The target was B9 domain-containing protein 1 from Saprolegnia.

Target sequence: MAAPTVASSFHVMCTGQIQSITYDGVENLYCKYGLTYGSDWHLEHGVESGLSQIGYRAAARREIAFHFPLDMTFKTTNPFGWPRLVLSVYGMDMLGRDVIRGYGSVLLPTVAGTHTKRIPLFKPQSSSMLQGFIAWLTASPPEFFDAKFIAQSDGRELTRVTSQGFATVEVNVTLHGFQQHGYVFTA

Starting nanobody, numbered sequentially along the chain: QVQLQESGGGLVQAGGSLRLSCAASGGTFFLNNMAWFRQAPGKAREFAAGINLLRGTTDYEDSVKGRFTISRDNAKNTMYLQMNSLKPEDTAVYYCAAELEPLGPGLWRPEDMDYWGKGTQVTVSS

Structure prediction before any mutation:
Amino acid sequence: MAAPTVASSFHVMCTGQIQSITYDGVENLYCKYGLTYGSDWHLEHGVESGLSQIGYRAAARREIAFHFPLDMTFKTTNPFGWPRLVLSVYGMDMLGRDVIRGYGSVLLPTVAGTHTKRIPLFKPQSSSMLQGFIAWLTASPPEFFDAKFIAQSDGRELTRVTSQGFATVEVNVTLHGFQQHGYVFTA
Amino acid sequence: QVQLQESGGGLVQAGGSLRLSCAASGGTFFLNNMAWFRQAPGKAREFAAGINLLRGTTDYEDSVKGRFTISRDNAKNTMYLQMNSLKPEDTAVYYCAAELEPLGPGLWRPEDMDYWGKGTQVTVSS
């Protein structure tokens, strides 16, 4: 009989919400979230994407509240390809047509506990830049999504985007894995 | 990169039914529209059916309305085309196509599609 492998898996549980979006000059917004993660990751619980209700700006407030729940659990044997939350933000114009307001992404926290993330939202200036922008957005280095870098790089492929606002997301991360069972996951 | 893979084509008698599938992989989160196009021998590729992925609204070319139904399974990232009451004139290569997030609903023009499948043959015998 083969013994269990030395390689073990661990689980990452993320619970929380898309709290709000701050976006000047609009009266309503809604958002869609998606998840990206490496090929060794499996989503055991939760939905790969979700679409929020339409949120309306209350008078005198600068943000539009959503409180849209996030609830997902991943399993992996390899921390490479850590899950990333991707947002598409939309509004409706006076004719009832959907309008793309911006995109953002953030790496899910790698440390257990409660985290609040501010995700800058960007919109490419033309549809011809969209594929390159999406590639950049989904592969951006963790923790250093720099809206100023994008604006200052005007004239390069990614300089054709504008910073429009930000989304606030609260997530609680729980990790279960190798240390609880005496297994070691080493590089 | 988004990849599209059709399946479900084949030979069927007039009046019969087929269901085409288009499995999507890669960066599908940013797709706004998906559609089926078809190309009969010696003819231009033409729109058959489309679906907006944000709202789920559908559109059909007039000659297939009431006979074809486009749908999507978000869990499987798969779009379907249920083709009923098939006629010999429906014989064509059927292509799955997808459009990245443009503003507004699609116009269902071939030149607006960002990704294409390889196509699957549907042959309807009389």

All structures and binding outcomes here were computed by a prediction model, not measured at the bench.

The first variant combined F29I and L100Q. Binder F29, in CDR1, lay against target strand residues K32, Y33, G34, V86, L87 and S88, with a backbone hydrogen bond to K32. Binder L100, in CDR3, touched L130 and Q131 on a target helix. The pair yielded a looser predicted binder than the starting design, which remained the baseline. The model could not place the variant reliably. Losing either the broad ring or the nonpolar leucine could have been responsible.

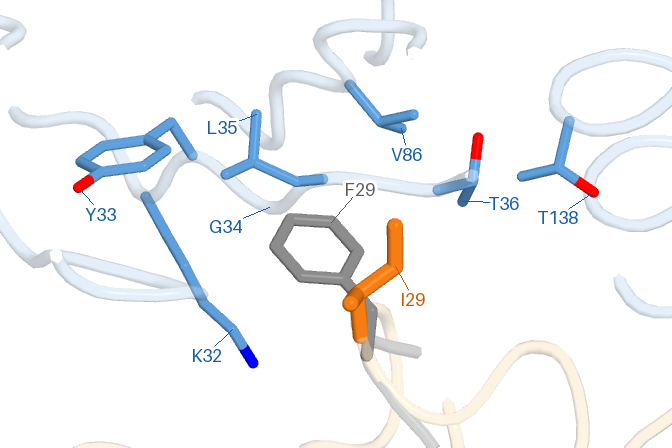
F29I beside target K32, Y33, G34 and V86, with the old side chain in gray, the new one in orange and target residues in blue. Only one of the repeated predictions is pictured each time, with dashes for its possible hydrogen bonds; some don't hold up in repeat predictions, and the text doesn't count them.

Next came F29V with F30I. Besides removing the F29 ring, this replaced binder F30, which sat against target V86, Y103, I134, L137 and T138, where strands meet helix. Predicted binding was weaker than the baseline's. Again no dependable pose emerged. Both replacements were hydrophobic but shorter and branched at the beta carbon, so shape may have mattered as well as greasiness.

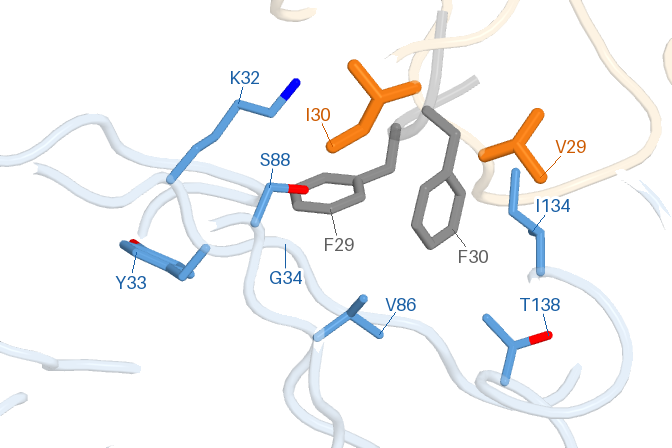
F29V and F30I laid onto the earlier design's pose, near target K32, G34, V86, I134 and T138.

F30L changed only the ring in that largely nonpolar patch. For this variant, expected binding was weaker than the baseline's, and its position on the target was uncertain. Leucine probably could not fill the space the way a flat aromatic ring did.

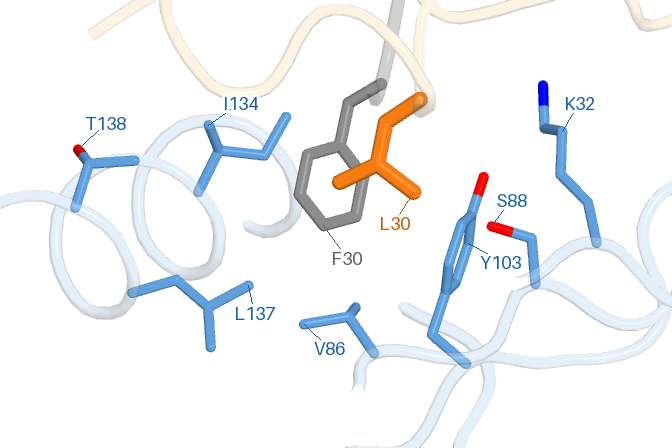
F30L among target V86, Y103, I134, L137 and T138.

F30V put a smaller side chain at the same spot. It seemed to leave predicted affinity lower, also without a trustworthy pose. Together, the single swaps suggested that this patch needed phenylalanine's size or shape.

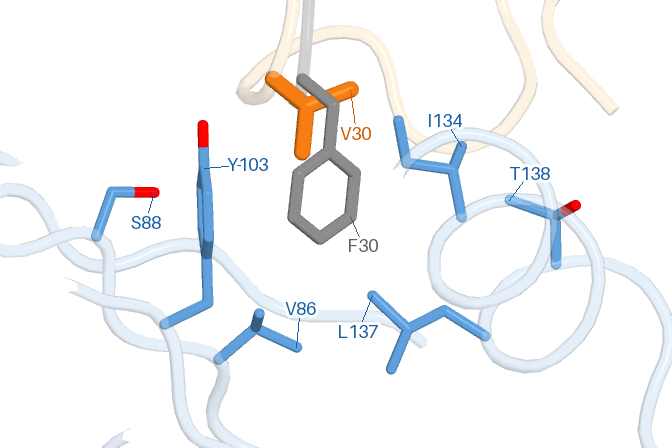
F30V with target V86, Y103, I134 and L137.

E101A replaced a CDR3 glutamate that rested on target L130. It made predicted binding stronger and became the baseline. The alanine itself had no consistent contact, but binder F30 traded target T138 for F133, and binder D114 gained a hydrogen bond to target S127. Removing a charge from beside a leucine plausibly let the nanobody settle more comfortably against the helix.

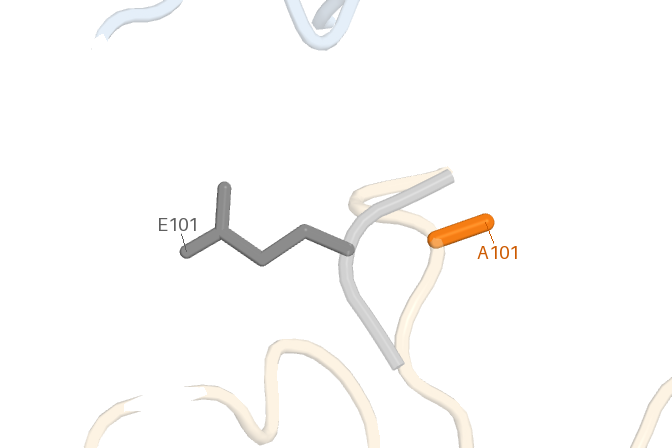
E101A, with the old binder laid onto the new pose and no target residue near enough to draw.

On that background, F29D was paired with L100G. Binder F29 still lay across the target strands, while binder L100 now touched target L130, Q131 and I134. The swaps yielded a far looser predicted binder, with no reliable placement. Burying an aspartate where a ring had been would be costly, and glycine removed the leucine's packing entirely, so either could have contributed.

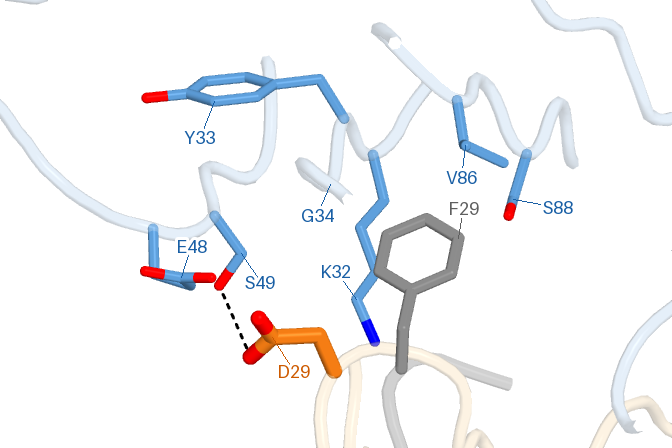
F29D near target K32, Y33, G34, V86 and S88.

F29D was also tried with P102I, replacing a CDR3 proline that only grazed target D98, V99 and I100. This variant's computed binding was much weaker than the baseline's, and no convincing pose was found. Aspartate at 29 was the common suspect in both pairs, although it was never tested alone.

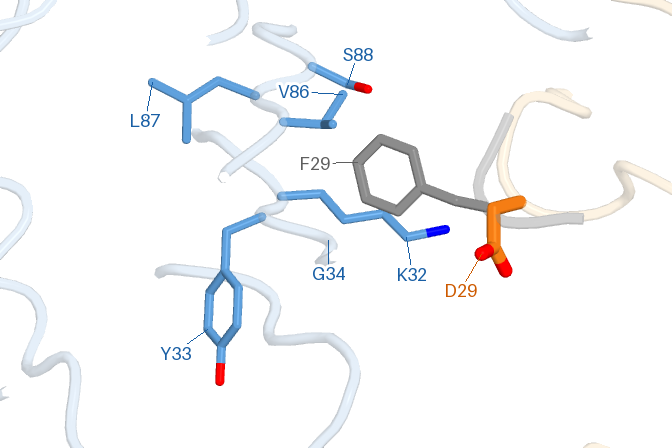
F29D with target K32, Y33, G34, V86, L87 and S88.

P102L and L103P moved the proline one step along CDR3. Binder P102 had only that glancing contact, and binder L103, originally against target I100, no longer touched anything consistently. Expected binding was stronger than the baseline's, and both swaps were carried forward. The new L102 packed against target P124, S126, S127 and L130, while P103 met target I100 and K123. Elsewhere, binder F30 picked up target L130, binder L54 target L51, and binder L100 target S127. The leucine probably filled space where the target's loop meets its helix, with the proline steadying CDR3, but their contributions could not be separated.

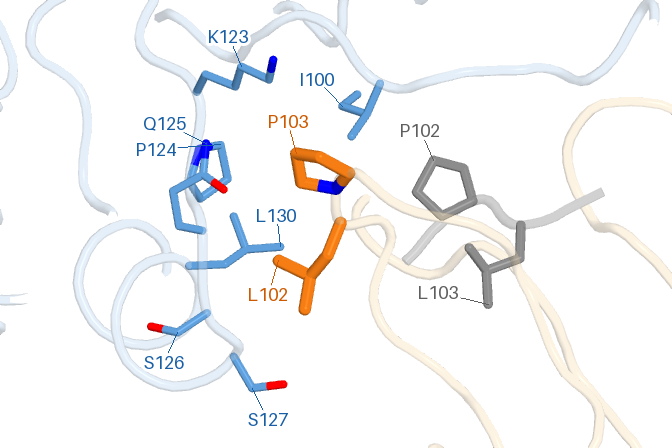
P102L and L103P, with the old binder laid onto the new pose, near target I100, K123, P124, S126, S127 and L130.

P103Y then replaced the binder proline resting on target I100 and K123. It appeared to leave predicted affinity lower. The tyrosine only brushed those residues, although binder Y115 gained contact with target Q131. A compact proline probably fitted better there, or held the loop in a more useful shape.

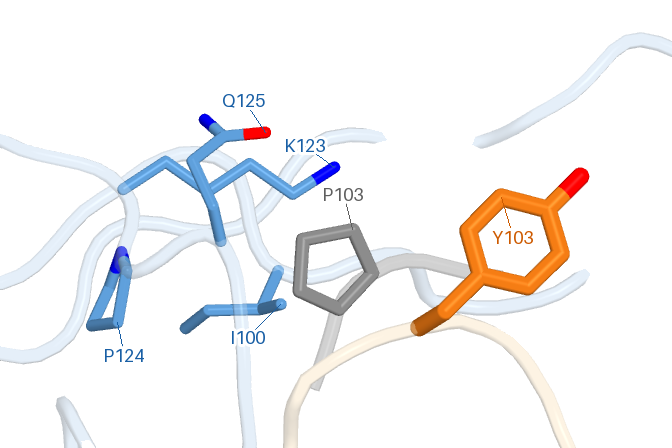
P103Y beside target I100, K123, P124 and Q125.

L100D came with Y115L. Binder L100 packed against target S127, L130 and Q131, whereas binder Y115, also in CDR3, had only a faint contact with Q131. The pair made predicted binding much weaker and left the pose unresolved. A charge against the target's leucine seemed the likelier problem, though the tyrosine might have supported CDR3 itself.

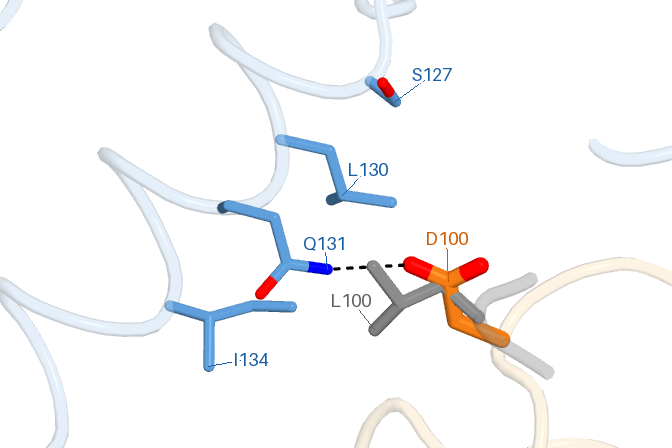
L100D near target S127, L130, Q131 and I134.

R55Y replaced the CDR2 arginine that lay against target D98 and formed a salt bridge with it. This yielded a far looser predicted binder. The tyrosine found no lasting contact, binder L54 lost target D98, and binder F30 lost target L130. A neutral ring could not replace the charge pair, which probably helped position the neighboring residues too.

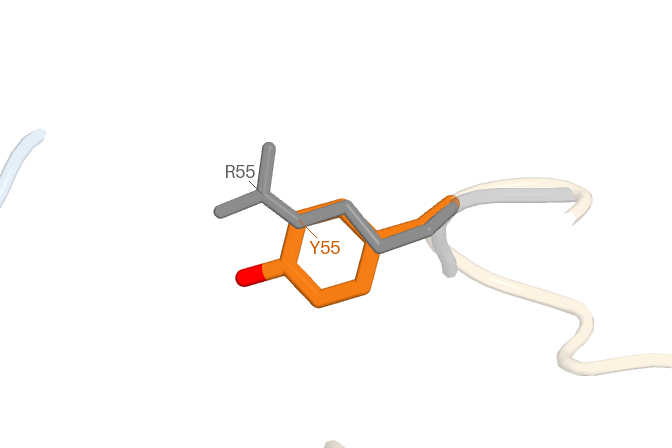
R55Y, with the old binder laid onto the new pose and no target residue within drawing range.

F29W and P103E changed the binder's ring on the target strands and its proline against target I100 and K123. Modelled binding of this variant was far weaker than the baseline's. Tryptophan kept the backbone hydrogen bond and the packing apart from target S88. Glutamate gave up target I100 but formed a salt bridge with K123. Binder N32 also gained a hydrogen bond to target Y90, and binder L100 reached target I134. However, the contacts that binder F30, L54 and L100 had gained with P102L and L103P all disappeared. The bigger ring or the missing proline may have shifted the fit, and the new polar contacts evidently did not compensate.

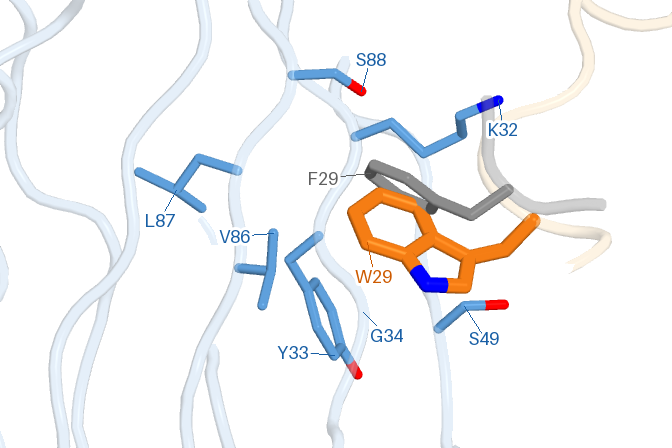
F29W against target K32, Y33, G34, V86, L87 and S88.

L54F enlarged a CDR2 leucine nestled among target Y30, L51, Y90 and D98. Expected binding was weaker than the baseline's. The phenylalanine merely skimmed target Y30, suggesting that the ring was too large or rigid for the leucine's niche.

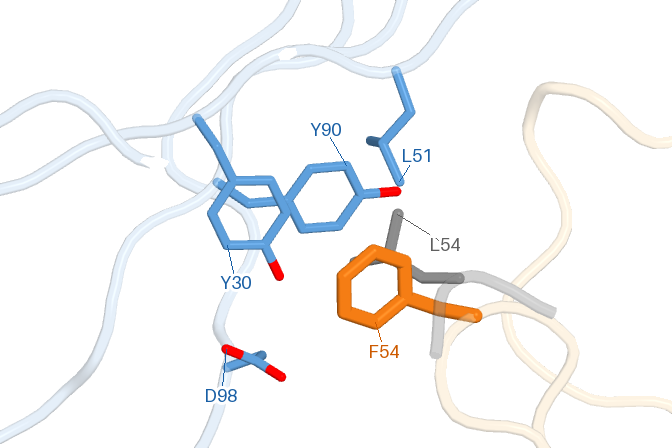
L54F with target Y30, L51, Y90 and D98.

A101P was combined with M113F, both in CDR3. By now binder A101 made a backbone hydrogen bond to target Y103, while binder M113 had no regular target contact. The swaps seemed to leave predicted affinity much lower, and the model found no dependable pose. Proline restricts the backbone and lacks an amide hydrogen, so it may have disrupted that bond. The bulkier residue at 113 could also have disturbed the loop.

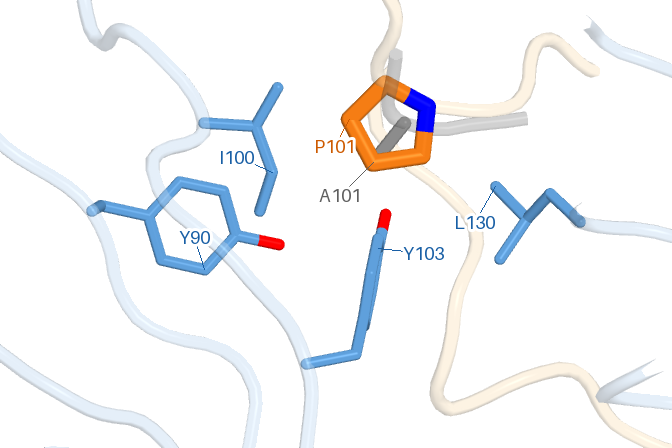
A101P near target Y90, I100, Y103 and L130.

L107G removed a CDR3 side chain that had no persistent contact with the target. It made predicted binding stronger and was kept. The glycine had no steady contact either, so contacts did not explain the gain. Extra backbone freedom was one possibility.

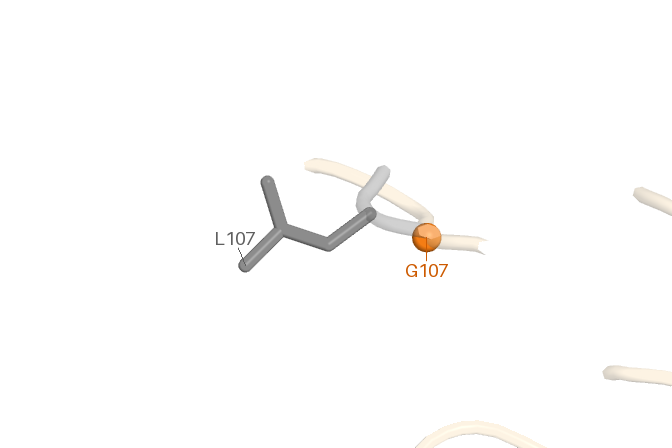
L107G, with no target residue close enough to be shown.

That variant was the best overall, carrying E101A, P102L, L103P and L107G. Its predicted binding was far stronger than the starting design's, and its interface was modelled with confidence.

Final sequence: QVQLQESGGGLVQAGGSLRLSCAASGGTFFLNNMAWFRQAPGKAREFAAGINLLRGTTDYEDSVKGRFTISRDNAKNTMYLQMNSLKPEDTAVYYCAAELALPGPGGWRPEDMDYWGKGTQVTVSS

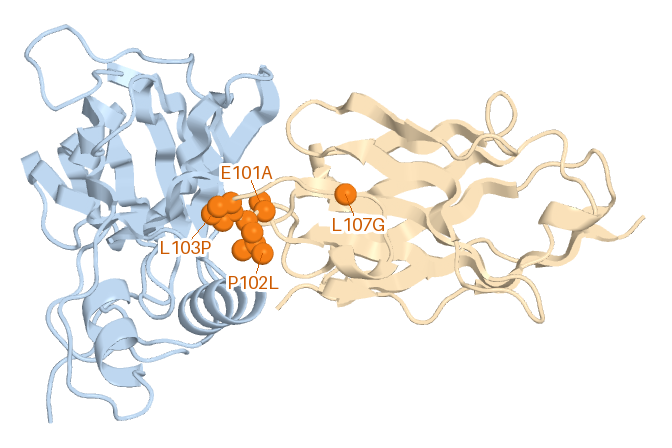
The whole final complex, with the target in pale blue, the binder in pale orange and side chains that differ from the start as orange spheres.

For this target, the predictions favored phenylalanine at binder positions 29 and 30, one across the strands around target K32 and V86, the other against target Y103 and the hydrophobic helix face. The evidence was firmer at 30, since 29 was only changed in pairs. In CDR2, they favored a leucine at 54 between target Y30, L51 and Y90, and an arginine at 55 to pair with target D98.

In CDR3, they favored leucines at 100 and 102 around target S127 and L130, an alanine between them with its backbone bonded to target Y103, and a proline at 103 against target I100, K123 and P124. Binder D114 added a hydrogen bond to target S127, and glycine was preferred to leucine at 107. The changes to avoid were smaller aliphatic residues at 30, aromatic replacements at 54, 55 or 103, and probably acidic side chains at 29, 100 or 101.